# Side-chain replacements in a minibinder against shikimate kinase

The target is a Bacteroidota shikimate kinase, an enzyme of the pathway that supplies aromatic amino acids. The site is a mostly helical surface with an adjoining loop, where nonpolar side chains lie among charged and polar ones.

Target sequence: MKIFLVGFMGSGKTTLGKRLAAKLDWNFIDLDISIEAHTGQTIPDYFKTHGETLFREMERVVLQTGHYPDNTIIATGGGAPCYFDNMDWMKTQGIVVYISLSPADLAARLDRSEEDRPVLQGYKGDALIGFIAGKLSEREPHYLQANIILSGRALSATKLWKAIDQHK

Starting binder, 74 residues: MSEFEKLKEEFKALIKMIKKGSKLPEVEKAFKEAFAKLKELQKKNPPDNKDLIDVRRDFFKLFNLRVKYKEKNQ

Here is the predicted structure of the unmutated complex.
Amino acid sequence: MKIFLVGFMGSGKTTLGKRLAAKLDWNFIDLDISIEAHTGQTIPDYFKTHGETLFREMERVVLQTGHYPDNTIIATGGGAPCYFDNMDWMKTQGIVVYISLSPADLAARLDRSEEDRPVLQGYKGDALIGFIAGKLSEREPHYLQANIILSGRALSATKLWKAIDQHK
Amino acid sequence: MSEFEKLKEEFKALIKMIKKGSKLPEVEKAFKEAFAKLKELQKKNPPDNKDLIDVRRDFFKLFNLRVKYKEKNQ
């Protein structure tokens, strides 16, 4: 079985994915790490050097040709489900889970992280909420095609697994 | 000739198209076909198959070459 986690930046895909994989003694793969390993560049550097179009093609290739053993949790980048046939392809390979948060909840998590994230352009508070709402409105129609849609508020690995197991 | 060897020959043919300056639409079409065939091989074989791993590695080299070609010809 393969589980793909989709959702916006700050939704908890990587943290929850790692925790679920540990709980089940499954493999965990972060697609962004796989992309960086194949390109030898960070994702921001690849974007700067080659642009978004070529990055999205690389992302598709890494996603759709990746080495995925049985019993693997895959965390995807926030854009991955939104391009080409990536969402449909993932649904042919396993169960896709959208971890959903409101723009306000995402903004609160991103403000608390204290990490510099250049994509957020220094936005804080209401400006960050508005920026996230705009980006999410473009992406959420793709995320909503997932097999399972879960609120990320107070989501645990146990609750995540319960939803996946009930979906079978 | 194995399906793996056949696909590696298609990669070599595409590399030759790039080196001789073939038109970008022809290169892109051949690339899409190569990618589709790699995905079919991946469906038929376990992910730890040595020949599949080798073909996948060669495909990423081809992808990088095609990226440079596309940038030059846009």

The target's helices contribute H38, Y46, T49, H50, L54, E57, M58, R60, V61, Q64, T65 and W89, and its loops add G66, H67, Y68, P69 and D85. The binder faces them with its second and third helices and the connecting loop.

All structures and binding outcomes here are computed, and none is measured. Each step makes replacements in the incumbent, the best binder so far, and is compared with it.

## 1. R56H

Binder R56, on the third helix, packs against target T65 and hydrogen-bonds to its backbone. Histidine in its place is predicted to diminish binding, and the starting design stays. The variant has no reliable pose. The shorter, stiffer ring may fit poorly beside T65, although the loss does not establish that the hydrogen bond is needed.

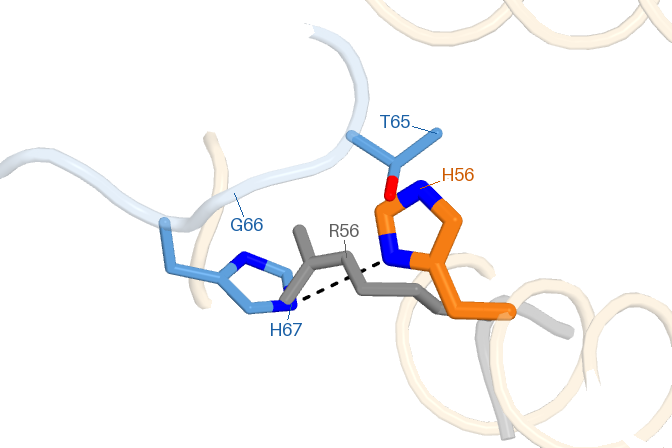
R56H beside target T65, G66 and H67, with the old side chain in gray, the new one in orange and target residues in blue. Here and below, any dashes link polar atoms that lie close in one sampled model; the text goes by what most predictions agree on, which may be fewer bonds.

## 2. F63N

Binder F63, on the third helix, lies against target E57, M58 and V61. The replacement brings a large predicted loss and is dropped. The model cannot place the variant with confidence. A small polar amide probably cannot cover the nonpolar surface of M58 and V61 as the phenyl ring does.

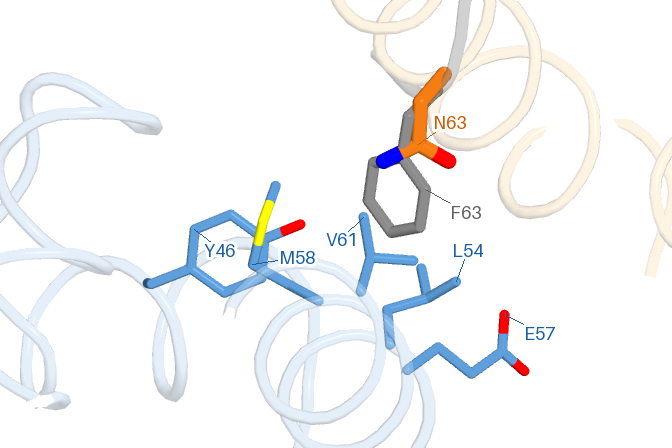
F63N, laid onto the earlier design's pose, with target Y46, L54, E57, M58 and V61.

## 3. F35Y

On the second helix, binder F35 rests against target R60, V61, Q64 and T65. Predicted binding is essentially unchanged with tyrosine, so the incumbent stands. Y35 retains V61 and T65 but not the other contacts, and binder K39 stops packing against target Q64. The position appears to tolerate a hydroxyl without profiting from it.

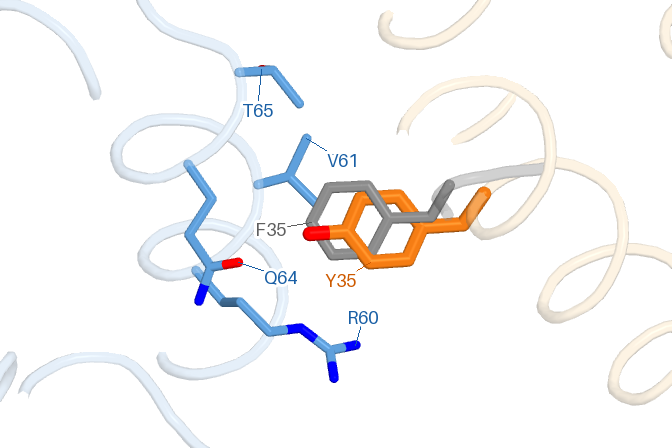
F35Y with target R60, V61, Q64 and T65.

## 4. F59M

Binder F59, a helical turn from F63, also touches target V61. The result is a predicted loss, and phenylalanine is retained. The variant's placement is uncertain. Methionine is nonpolar too, so the broad, rigid shape of the ring may matter here as well as its hydrophobicity.

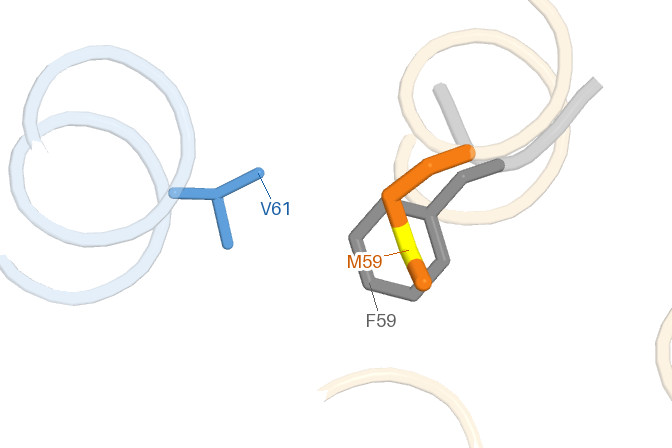
F59M next to target V61.

## 5. Q42R+P47Y+F63R

Binder Q42, on the second helix, hydrogen-bonds to the backbone of target Q64 and touches T65. P47, in the loop, rests on target H67, and F63 covers E57, M58 and V61. Together the replacements are predicted to diminish binding sharply and are discarded. No dependable pose emerges. Removing F63 could be enough, given step 2, but the individual effects cannot be separated.

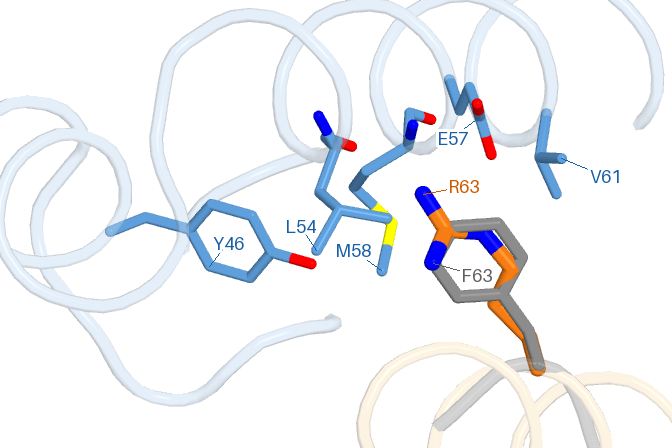
F63R, laid onto the earlier design's pose, with target Y46, L54, E57, M58 and V61.

## 6. R66L

Binder R66, on the third helix, forms a salt bridge with target E57. Leucine yields a predicted gain, and this variant becomes the incumbent.

L66 makes no persistent target contact. However, binder K70, which also pairs with E57, now packs against target L54, and binder E28 no longer sits near the like charge of E57. The benefit may therefore be indirect, with the arginine's salt bridge dispensable while K70 supplies another.

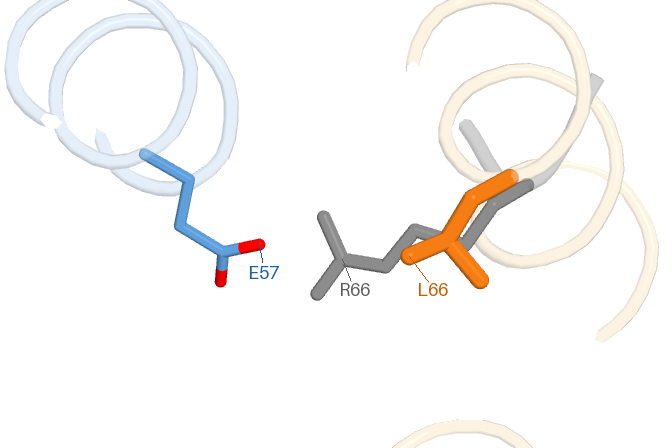
R66L near target E57.

## 7. R56V

In the new incumbent, binder R56 still hydrogen-bonds to the backbone of target T65. Valine is predicted to boost binding and is carried forward alongside L66.

V56 only grazes T65. Binder Q42 gains a hydrogen bond to the T65 backbone, while binder L38 loses its packing on that residue. A compact side chain may leave room for Q42 in a way that the histidine of step 1 does not, though that step uses a different background.

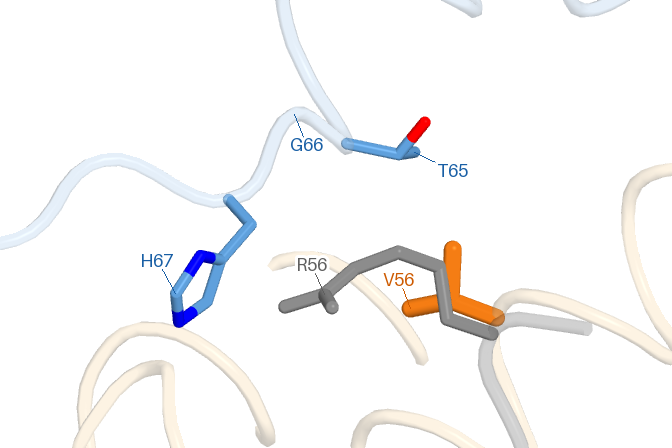
R56V with target T65, G66 and H67.

## 8. D54E

Binder D54, on the third helix, has no stable contact with the target. Lengthening it to glutamate leaves predicted binding about level, and the replacement is not kept. E54 makes no lasting contact either, as expected for a conservative change away from the interface.

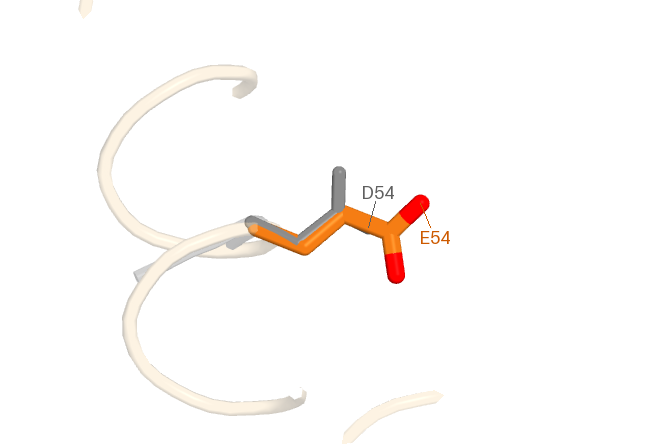
D54E, with no target residue close enough to be drawn.

## 9. V56N+F60Y+F63V

These binder positions line the third helix: V56 brushes target T65, F60 packs against H38, V61 and V62, and F63 meets E57, M58 and V61. A large predicted loss follows, leaving the incumbent in place. The variant cannot be positioned reliably. Shrinking F63 while adding polar groups nearby plausibly weakens the nonpolar core of the interface, but no single replacement can be blamed.

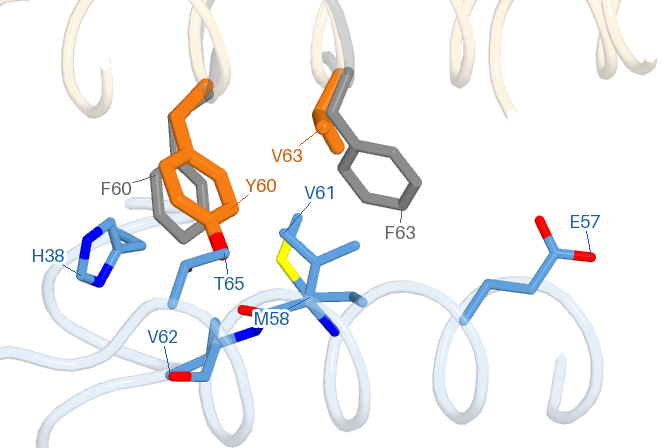
F60Y and F63V, laid onto the earlier design's pose, with target H38, E57, M58, V61, V62 and T65.

## 10. F35L+Q42L+K70H

Binder F35 covers target R60, V61, Q64 and T65, and Q42 touches T65 and hydrogen-bonds to the backbone of Q64 and T65. K70 lies on target L54 and pairs with E57. The combination is predicted to diminish binding greatly and is set aside.

There is no trustworthy pose to inspect. Leucine cannot make side-chain hydrogen bonds or match the area of a ring, and histidine is shorter than lysine and mostly neutral. Any of these differences could contribute.

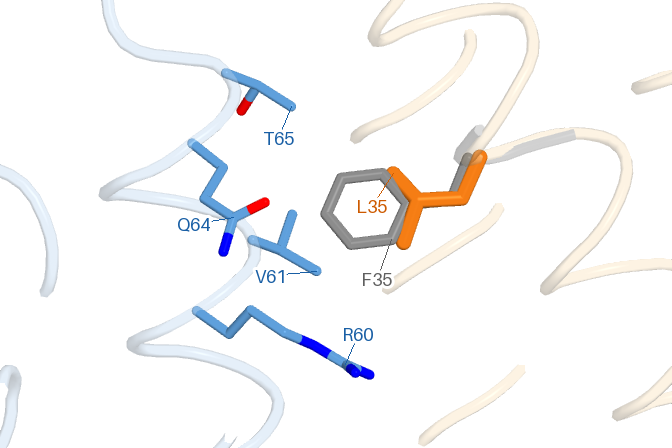
F35L, laid onto the earlier design's pose, with target R60, V61, Q64 and T65.

## 11. K20R

Binder K20 sits on the first helix, without a regular partner on the target. Arginine makes no appreciable difference to predicted binding, and lysine stays. R20 preserves the charge and likewise remains out of steady contact.

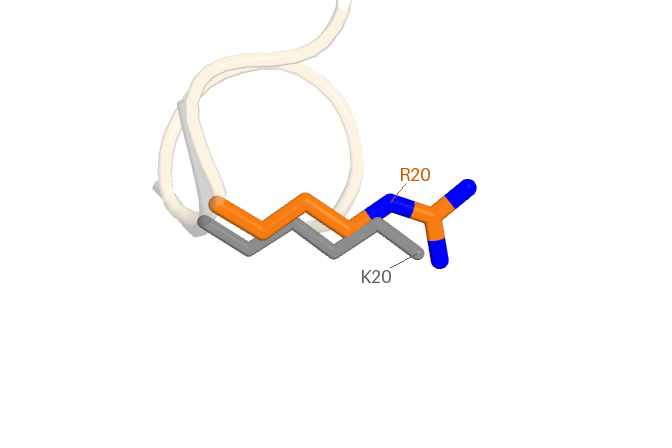
K20R, with no target residue near enough to appear.

## 12. E10D

Binder E10, also on the first helix, makes no sustained target contact. The predicted outcome is neutral, so the incumbent is unchanged. D10 does not engage the target either. Elsewhere, binder E71 stops packing against target H50, with no evident cost.

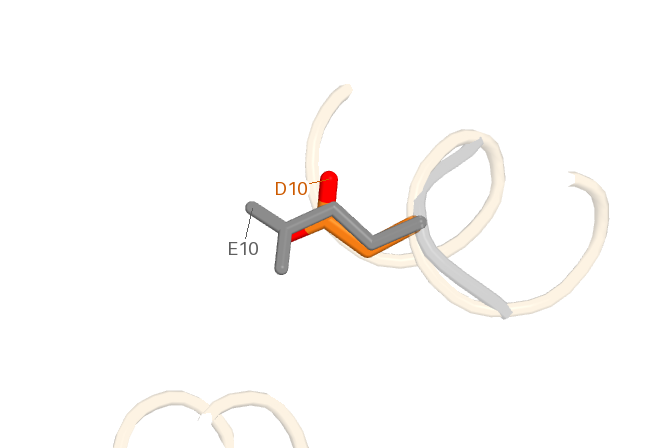
E10D, with no target residue within drawing range.

## 13. V56Y+F59I+K70Q

Binder V56 lightly touches target T65, F59 now packs against both V61 and T65, and K70 contacts L54 and E57. The set produces a large predicted loss and is not adopted.

The binding pose is unresolved. A ring at 56 and the removal of the ring at 59 echo steps 1 and 4, and glutamine cannot form a salt bridge with E57. Each is a plausible cause, but none is isolated.

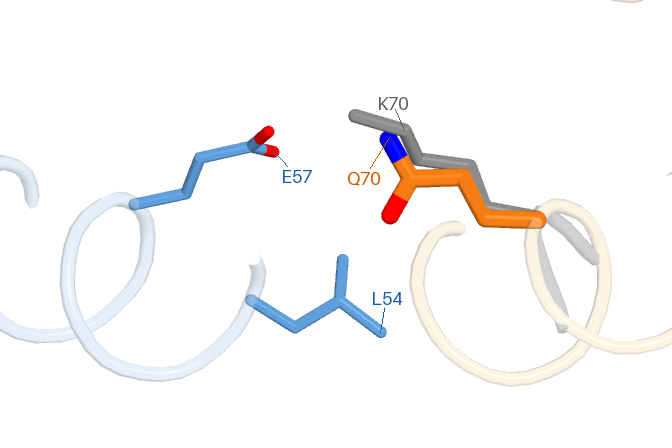
K70Q, laid onto the earlier design's pose, with target L54 and E57.

## 14. K32E+E40A+F60L

Binder K32 and E40, on the second helix, have no steady target contacts, while F60 packs against target H38, V61 and V62. The outcome is a large predicted gain, and all three replacements enter the incumbent.

E32 forms a salt bridge with target R60, A40 has no stable partner, and L60 keeps only the H38 contact. Binder F31 now reaches target V61 and binder N64 hydrogen-bonds to H38, while Q42 stops packing on T65. The charge reversal suits R60, and the smaller leucine may let neighboring residues settle closer, but the credit cannot be divided among the replacements.

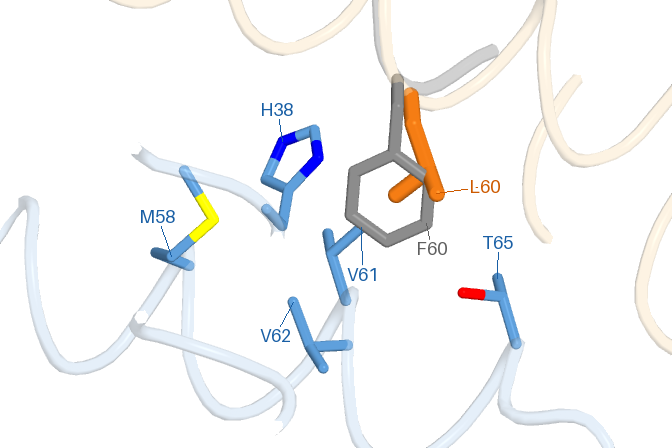
F60L with target H38, M58, V61, V62 and T65.

## 15. E32D+D48S+F63N

Binder E32 pairs with target R60, D48 in the loop skims H67, and F63 still covers E57, M58 and V61. These replacements are predicted to diminish binding steeply and are not carried forward.

D32 keeps the salt bridge and S48 still skims H67, but N63 touches only V61. Added packing of binder V56 on target T65 and binder V67 on target H50 evidently does not compensate. F63N is the likeliest cause, since it gives a large predicted loss alone in step 2.

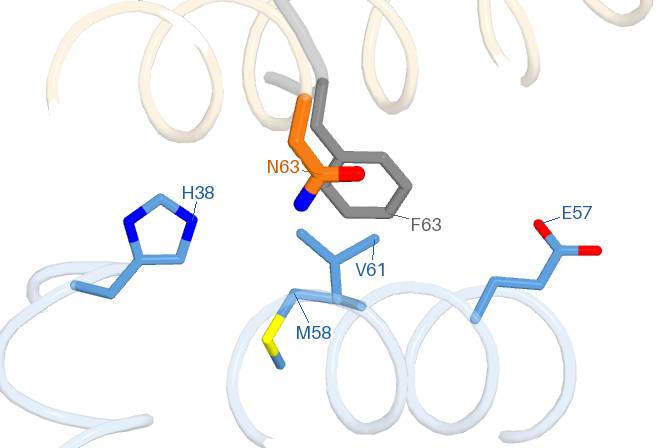
F63N with target H38, E57, M58 and V61.

## The final design

The best design is the incumbent from step 14, which carries K32E+E40A+R56V+F60L+R66L. Its interface is modelled with confidence and represents a large predicted gain over the start.

Final sequence: MSEFEKLKEEFKALIKMIKKGSKLPEVEKAFEEAFAKLKALQKKNPPDNKDLIDVVRDFLKLFNLLVKYKEKNQ

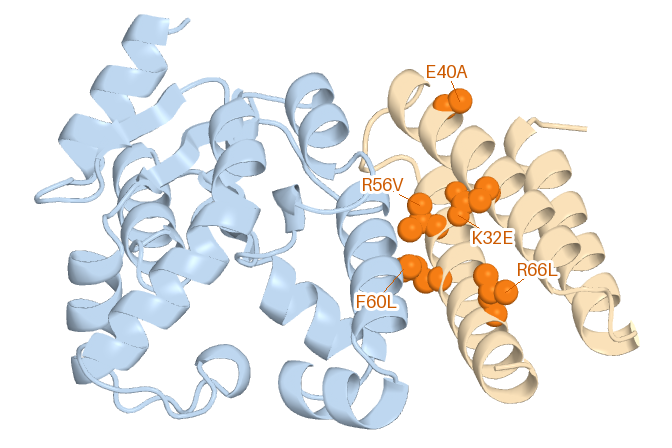
The final complex, with the target in pale blue, the binder in pale orange and the side chains that differ from the start as orange spheres.

## What the predictions favor against this target

The predictions favor aromatic cover around target V61, supplied by binder F31, F35, F59 and F63. The evidence is strongest for F63, which also covers target E57 and M58. Phenylalanine is preferred to methionine at 59, while 35 accepts tyrosine.

Around this core, the favored design places complementary charges: binder E32 against target R60, and binder K70 against target E57. Binder K39 and Q42 hydrogen-bond to target Q64, N64 to target H38, and E71 to target H50, while P47 rests on target H67 and Y68. These roles come from the modelled contacts and are not tested singly.

Valine at binder position 56 and leucine at 66 are each preferred to arginine, so a hydrogen bond or salt bridge is not always worth keeping. Leucine at 60 is supported only as part of a combination. The changes to avoid are histidine at 56 and loss of the ring at 59 or, especially, 63. Conservative replacements away from the interface make little predicted difference.